Client: My target is a PilZ domain-containing protein from Pseudomonadota: MSTPYPNLKPVLVELRLDEVDSRGGAVAEMIASTARPMALSISPELMWYGFVLNDRGITRITPGTRAHCTISFINHDGAKEVFPCGRVAAFGDGSSTKGLIRIIRFD

The starting nanobody is: QLQLVESGGGLVQAGGSMRLSCAASGFGAYTIYGWHRQAPGKQRELVAKIFLDVTYYDDSVKGRFTISRDNTKNTVYLQMNSLKVEDTAVYYCAAYLISGLGFTTYWGQGTQVTVSS

Predicted structure:
């Protein structure tokens, strides 16, 4: 089986999708074909890094779920410089924070 | 209602230490906090930022200042060690809220830190 985005480089993460976002709204299911989340780096600058859910088996993540899964950053090399292994980053859609990722392994 | 209240400033001799506190209310769990400072005749400048356990420091304070957060008290701290006269400034607590692709910054009222030689 292939991933949803086979041309993008994989990153293994632990992803936590919240039930309620930072603005108090209900969080929608994260669907690989449509979700376009962004992870926040606070170092050295406050900067957003876009990513997609890019896992062989997990193509949907339900609110309130923690999952080990594969994602891919649109800017892989830029993300690798600012998100070392073990780093926890908030992610959302640029208007609200919907969860956290913890970087396990780039590749 | 969003509020940031700084405390802990005052007069201290060079080489001394001081701890600033920022009580935050009304901000969500994923808020980014920071400390900025403004010396007389200068622009306000970043000192440190914190999000969860991730921190960032301006080069001028690295190794001397530590930013931290107590989640149970919704309080952000700035521990300042090995203070120098050039650290004299009004120190402001900040919270960074997402606003589209950018951020809106909320500021506290500031607390004066004066370092005497």
């Amino acid at each position: 089986m292939s991933t949803p985005y086979p041309n993008l480089k994989p990153v293994l993460v632990e992803l936590r999708l919240d039930e309620v976002d930072s603005r108090g709204g209900a969080v929608a299911e994260m669907i690989a074909s449509t979700a376009r989340p962004m992870a926040l780096s606070i170092s050295p600058e406050l900067m957003w890094y876009g990513f997609v859910l890019n896992d062989r088996g997990i193509t949907r993540i339900t609110p309130g779920t923690r999952a080990h899964c594969t994602i891919s950053f649109i800017n892989h090399d830029g993300a690798k410089e600012v998100f070392p292994c073990g780093r926890v980053a908030a992610f959302g859609d640029g208007s609200s924070t919907k969860g956290l990722i913890r970087i396990i392994r780039f590749d | 209602q969003l509020q940031l209240v700084e405390s802990g400033g005052g007069l201290v001799q060079a080489g001394g230490s001081m701890r600033l506190s920022c009580a935050a209310s009304g901000f969500g769990a994923y808020t980014i906090y920071g400390w900025h400072r403004q010396a007389p005749g200068k622009q306000r400048e970043l000192v440190a930022k914190i999000f969860l356990d991730v921190t960032y420091y301006d080069d001028s304070v690295k190794g001397r200042f530590t930013i931290s957060r107590d989640n149970t008290k919704n309080t952000v701290y700035l521990q300042m060690n090995s203070l120098k006269v050039e650290d004299t400034a009004v120190y402001y607590c900040a919270a960074y809220l997402i606003s589209g692709l950018g951020f809106t910054t909320y500021w506290g009222q500031g607390t004066q830190v004066t370092v005497s030689s």

How does it sit?

Consultant: All structures and binding changes here are computed, with no measurement to confirm them. Numbering runs sequentially along each chain, without an antibody scheme.

In CDR1, binder Y30 hydrogen-bonds to target R16 and D18 and lies against D18, T97, G99 and L100. Binder I32 and the CDR2 residues K49, F51 and V54 gather around target I42. From CDR3, binder Y96, I98, L101 and F103 cover a hydrophobic patch including target M38, L40, L46 and W48.

Client: What does I32V do in the first round?

Consultant: It is predicted to bind more tightly and becomes the current lead. Valine, one carbon smaller, keeps target I42 and L46 but gives up L40. It may fit more comfortably, though the contacts alone don't explain the gain.

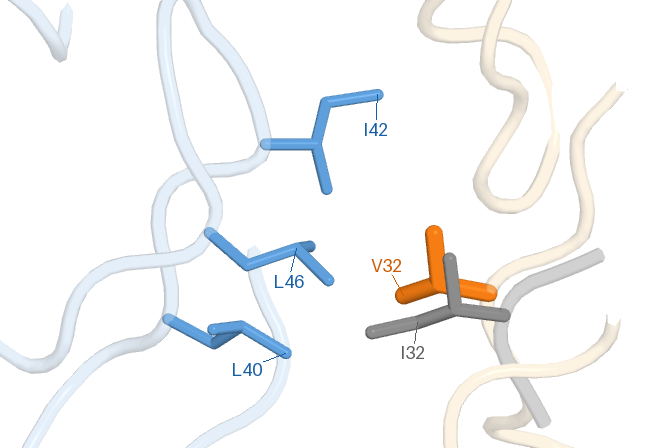
I32V beside target L40, I42 and L46, with the old side chain gray, the new one orange and target residues blue. These views use one predicted model apiece and draw its polar contacts as dashes; the text counts only contacts that most of the models share.

Client: And Y56M with Y96F?

Consultant: The predicted effect is negative. Methionine keeps target S43 but loses P44, and binder K49 loses its hydrogen bond to that proline's backbone. Binder F96 still meets target L46. Losing the ring against proline may matter, but neither substitution is isolated.

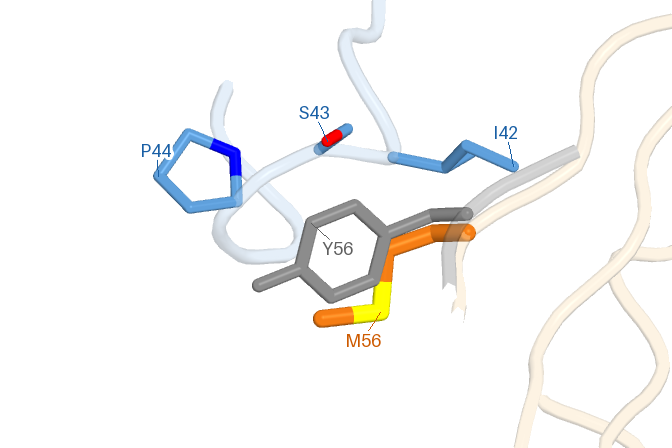
Y56M near target I42, S43 and P44.

Client: What about Y30N with F51L?

Consultant: The calculation strongly disfavors the pair. Asparagine replaces tyrosine's whole network with a hydrogen bond to target T97. Leucine keeps target I42 and adds L40, but leaves A89, A90 and L100. Both smaller side chains probably leave useful surface uncovered.

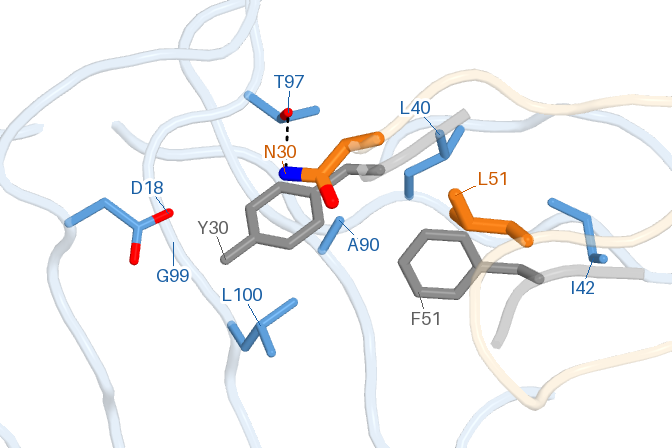
Y30N and F51L among target D18, L40, I42, A90, T97 and L100.

Client: How does I50G fare in CDR2?

Consultant: It is predicted to bind much more weakly. Either residue only grazes target I42, yet binder Y30 loses target G99 and binder V32 loses target L46. That suggests an indirect effect on how neighboring residues sit in this design.

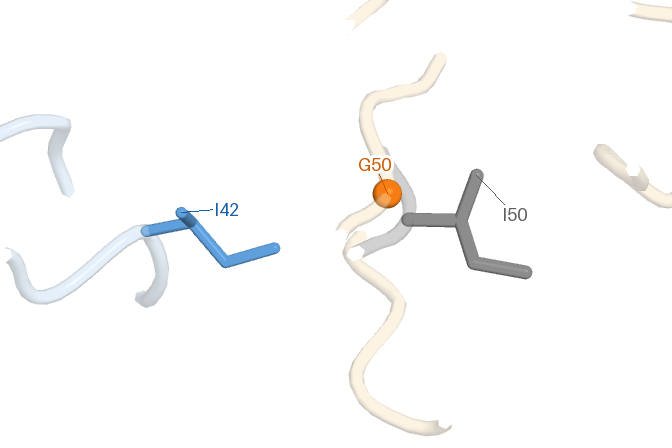
I50G beside target I42.

Client: What happens with Y30D?

Consultant: The predicted effect is strongly negative. Aspartate touches target S22 and hydrogen-bonds to T97, abandoning the ring's packing and the bonds to R16 and D18. Binder F51 and L52 also lose target L100. A short acid covers less surface and may be repelled by target D18.

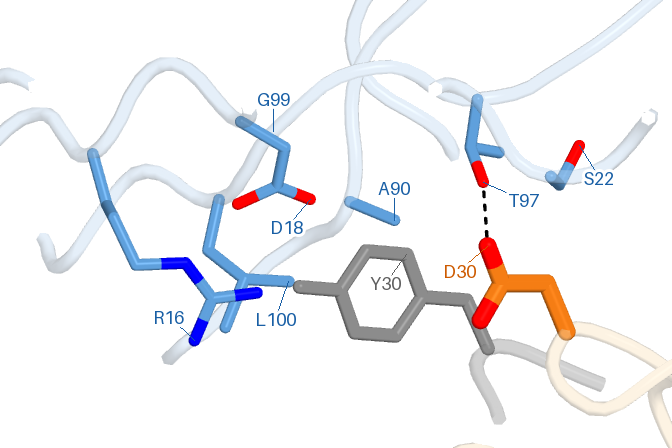
Y30D with target R16, D18, S22, T97 and L100.

Client: And F51Y?

Consultant: This is heavily disfavored by the calculation. Tyrosine gains hydrogen bonds to the backbone of target L40 and A90 but loses A89 and L100, while binder Y30 stops resting against target D18. The new bonds may not repay the cost of burying a hydroxyl and shifting the ring.

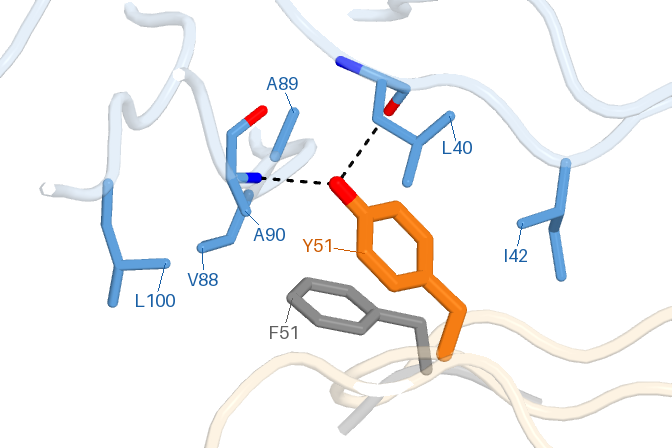
F51Y among target L40, I42, A89, A90 and L100.

Client: Suppose K49F comes with G100T?

Consultant: Predicted binding is far weaker. In the current lead, binder K49 hydrogen-bonds to the backbone of target I42 and P44, and binder G100 brushes target W48 and G94. Phenylalanine cannot make those bonds, but the variant has no reliable modelled placement, so the cause stays uncertain.

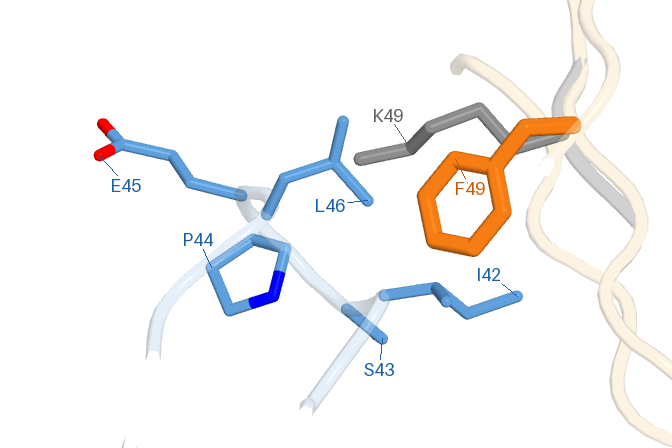
K49F, laid onto the earlier design's pose, near target I42, P44 and L46.

Client: What comes of Y30F?

Consultant: It is predicted to bind much more weakly. Without the hydroxyl, the hydrogen bonds to target R16 and D18 disappear, and the ring retains only target L100. The hydroxyl may help hold the ring in place.

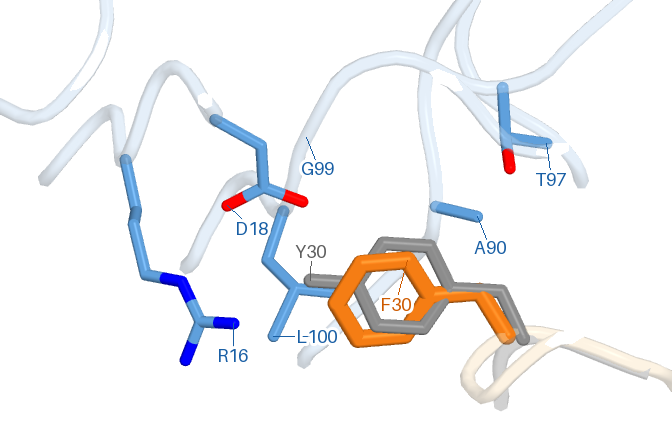
Y30F among target R16, D18, T97, G99 and L100.

Client: What does A29K do in CDR1?

Consultant: The calculation favors it, so it joins I32V in the current lead. Alanine has no steady partner. Lysine reaches target D18 for a salt bridge and hydrogen-bonds to the backbone of V20, so its length and positive charge appear to suit this target loop.

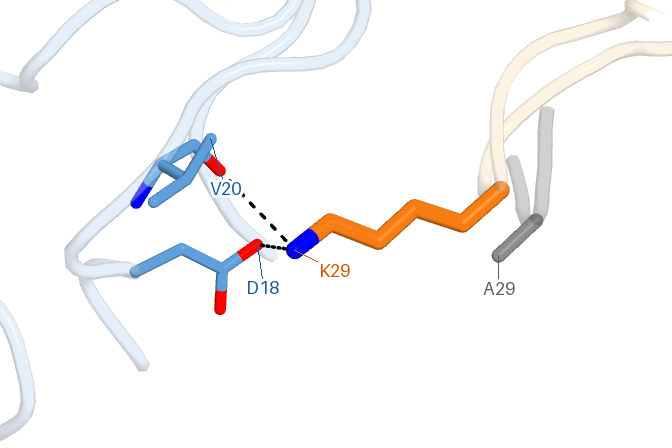
A29K beside target D18 and V20.

Client: And Y30F on that background?

Consultant: The predicted effect is negative. This time the ring stays against target D18, T97, G99 and L100, but loses A90 and the hydrogen bond to D18. Binder K29 may steady the loop and soften the loss, yet the hydroxyl still seems to count even when most of the packing survives.

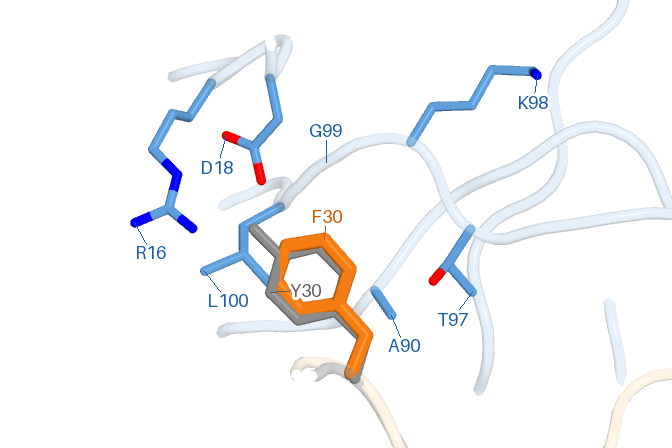
Y30F near target D18, A90, T97, G99 and L100.

Client: How about L52W?

Consultant: Predicted binding is about unchanged, and the current lead keeps leucine. Tryptophan holds on to target L100 and also reaches V88. There seems to be room for a larger side chain at this CDR2 position, but the added contact brings no clear benefit.

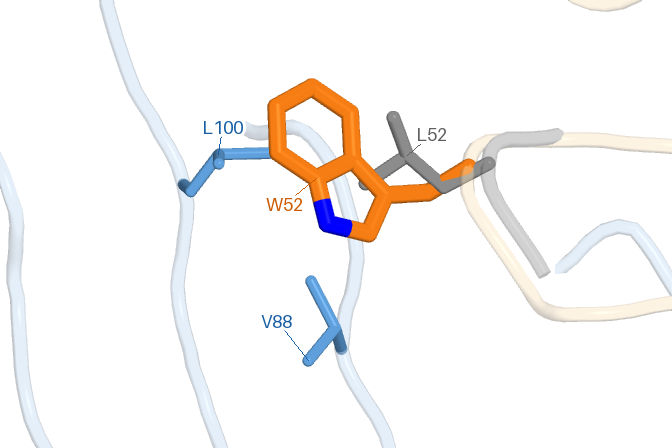
L52W beside target V88 and L100.

Client: What do V54I and Y96F do together?

Consultant: They are strongly disfavored by the calculation. Isoleucine keeps target I42 and R87 and adds V88, while binder F96 remains on target L46, so the contacts don't account for the drop. Y96F appears in both this pair and the one with Y56M, but never alone, so it cannot be singled out.

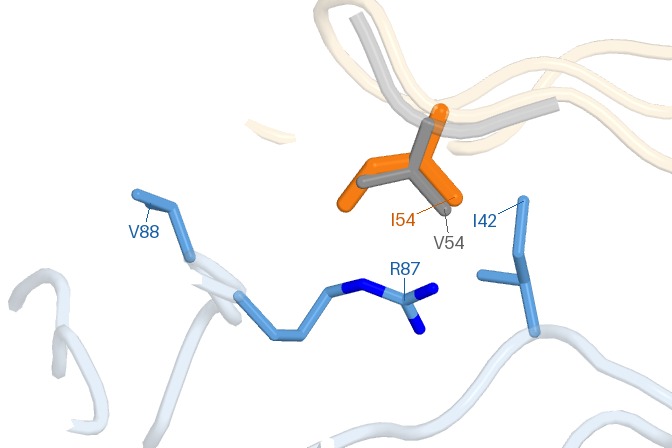
V54I near target I42, R87 and V88.

Client: And I50G with V54A?

Consultant: This pair is predicted to bind more tightly, and both substitutions join A29K and I32V in the current lead. Alanine still touches target I42 and R87, glycine only skims I42, and a backbone hydrogen bond between binder G100 and target G94 is lost. None of that explains the gain.

I50G alone is strongly disfavored in the earlier round, which lacks both V54A and A29K, so its effect may depend on its surroundings. Perhaps the smaller residues together let CDR2 settle differently, but neither can take the credit alone.

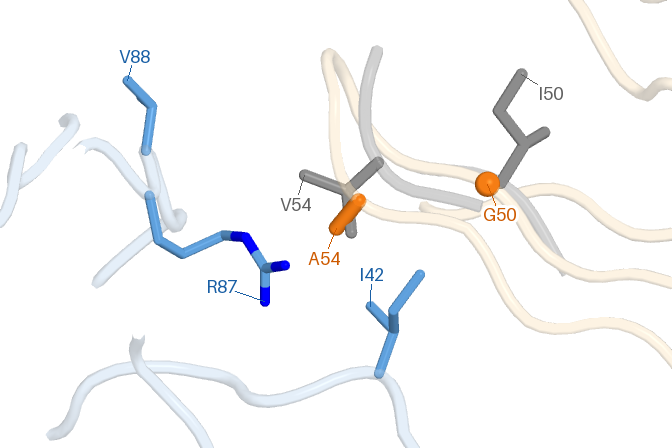
V54A and I50G near target I42, R87 and V88.

Client: In CDR3, what does F103Y do?

Consultant: It is predicted to bind more weakly. Phenylalanine spans target L40, L46 and W48, whereas tyrosine meets only L46. Binder I98 also loses target S95 and S96, although binder G100 regains its bond to target G94. A hydroxyl is probably a poor match for this hydrophobic patch.

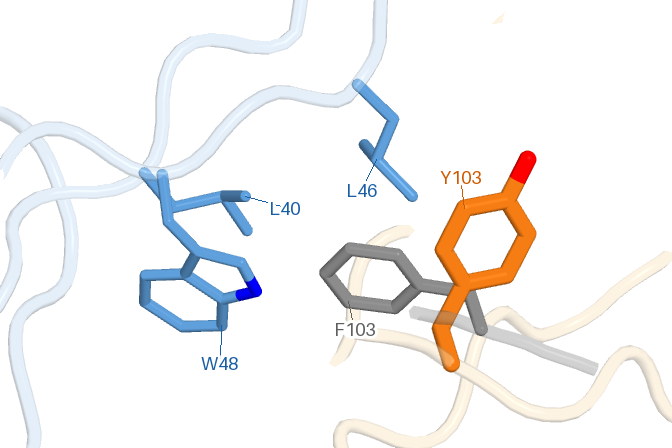
F103Y beside target L40, L46 and W48.

Client: What about G50W with F103H?

Consultant: The predicted effect is strongly negative. Histidine, smaller and more polar than phenylalanine, keeps only target L46, and tryptophan hardly reaches target I42 despite its bulk. Other contacts shift too: binder D53 gains a hydrogen bond to the backbone of target V88, while binder Y30 stops lying against target D18 and binder F51 leaves target L100. Either substitution could be responsible.

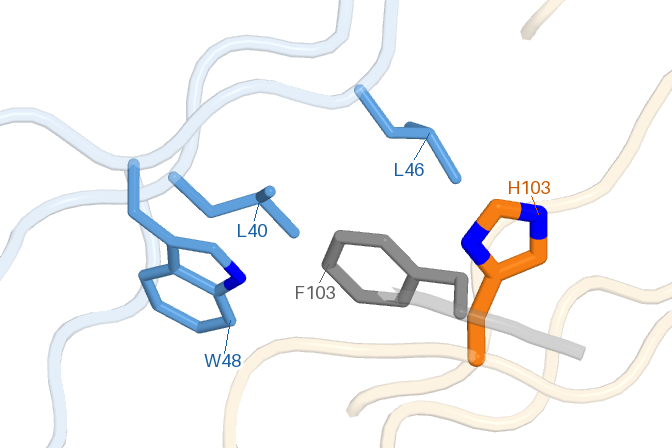
F103H near target L40, L46 and W48.

Client: How does Y30L fare?

Consultant: The calculation heavily disfavors it. Leucine merely brushes target T97, giving up tyrosine's broad packing and its hydrogen bond to D18. Binder K29 loses its salt bridge as well, and binder F51 leaves target A89 and L100. The tyrosine therefore seems to support its neighbors' contacts along with its own.

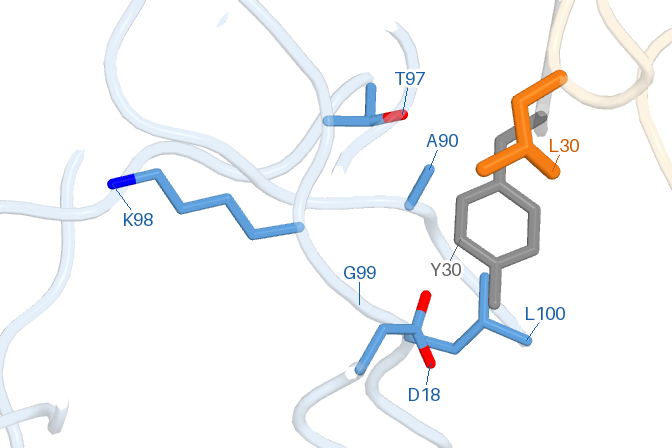
Y30L among target D18, A90, T97, G99 and L100.

Client: And F103I?

Consultant: It is predicted to bind more weakly. Isoleucine keeps target L46 but misses L40 and W48. Binder I98 picks up target L40 while leaving S95 and S96, and binder L101 loses target M38. Being hydrophobic is apparently not enough here without the reach of the ring.

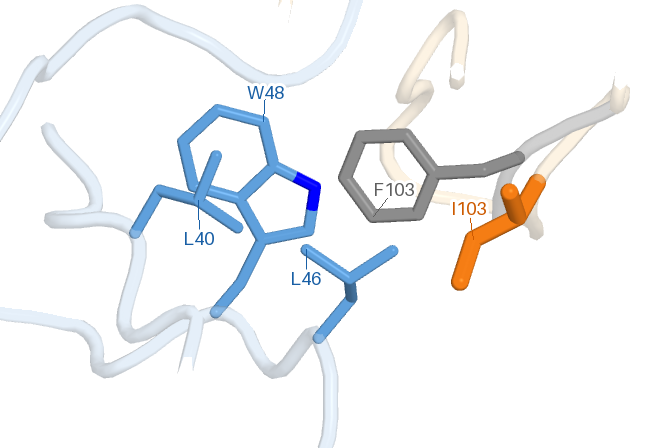
F103I with target L40, L46 and W48.

Client: What happens with F103L?

Consultant: Its predicted effect is negative. Leucine likewise touches only target L46, with the same shifts at binder I98 and L101. A new hydrogen bond from binder S99 to target R23 does not appear to compensate. Taken together, the variants at this position suggest that the patch suits a flat, wholly nonpolar ring.

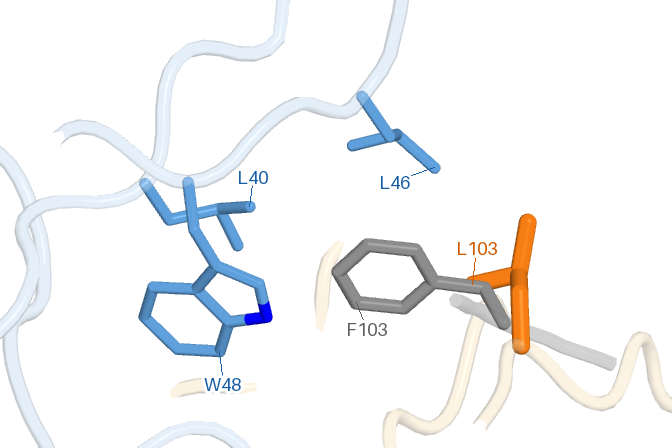
F103L beside target L40, L46 and W48.

Client: Which design ranks highest overall?

Consultant: The one carrying A29K, I32V, I50G and V54A. It is predicted to bind much more tightly than the starting design, and its interface is modelled with confidence.

Its sequence is: QLQLVESGGGLVQAGGSMRLSCAASGFGKYTVYGWHRQAPGKQRELVAKGFLDATYYDDSVKGRFTISRDNTKNTVYLQMNSLKVEDTAVYYCAAYLISGLGFTTYWGQGTQVTVSS

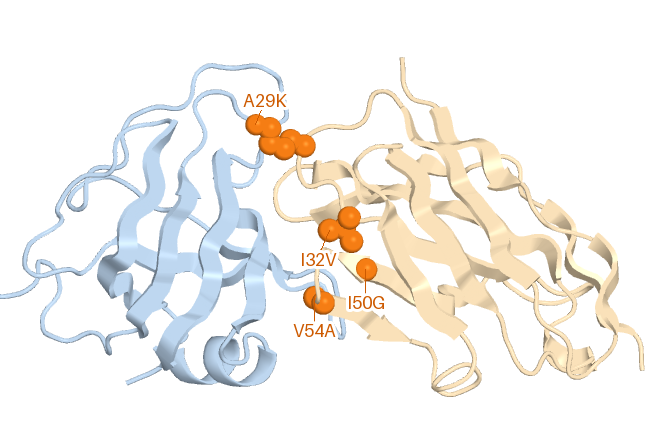
The whole final complex, with the target pale blue, the binder pale orange and the side chains that differ from the start as orange spheres.

Client: So what does this target want from a binder?

Consultant: In CDR1, the predictions favor tyrosine at binder position 30, with its ring against target T97, G99 and L100 and a hydrogen bond to D18. Beside it they favor lysine at 29, pairing with that same acid.

Around target I42, they favor valine over isoleucine at binder position 32 and phenylalanine at 51. Glycine at 50 with alanine at 54 is favored as a pair, while 52 accepts leucine or tryptophan. The top design also keeps binder K49 bonded to the target backbone, Y56 against target P44 and Y96 against target L46, though these three are changed only in pairs, so their separate worth is less certain. Over target L40, L46 and W48, the calculation prefers phenylalanine at binder position 103.

The predictions argue against replacing binder Y30, adding a hydroxyl at 51 or 103, shrinking 103 to an aliphatic side chain, and assuming that I50G helps by itself. They also caution against judging a substitution by its new contacts, since an added hydrogen bond can come with lost packing and weaker predicted binding.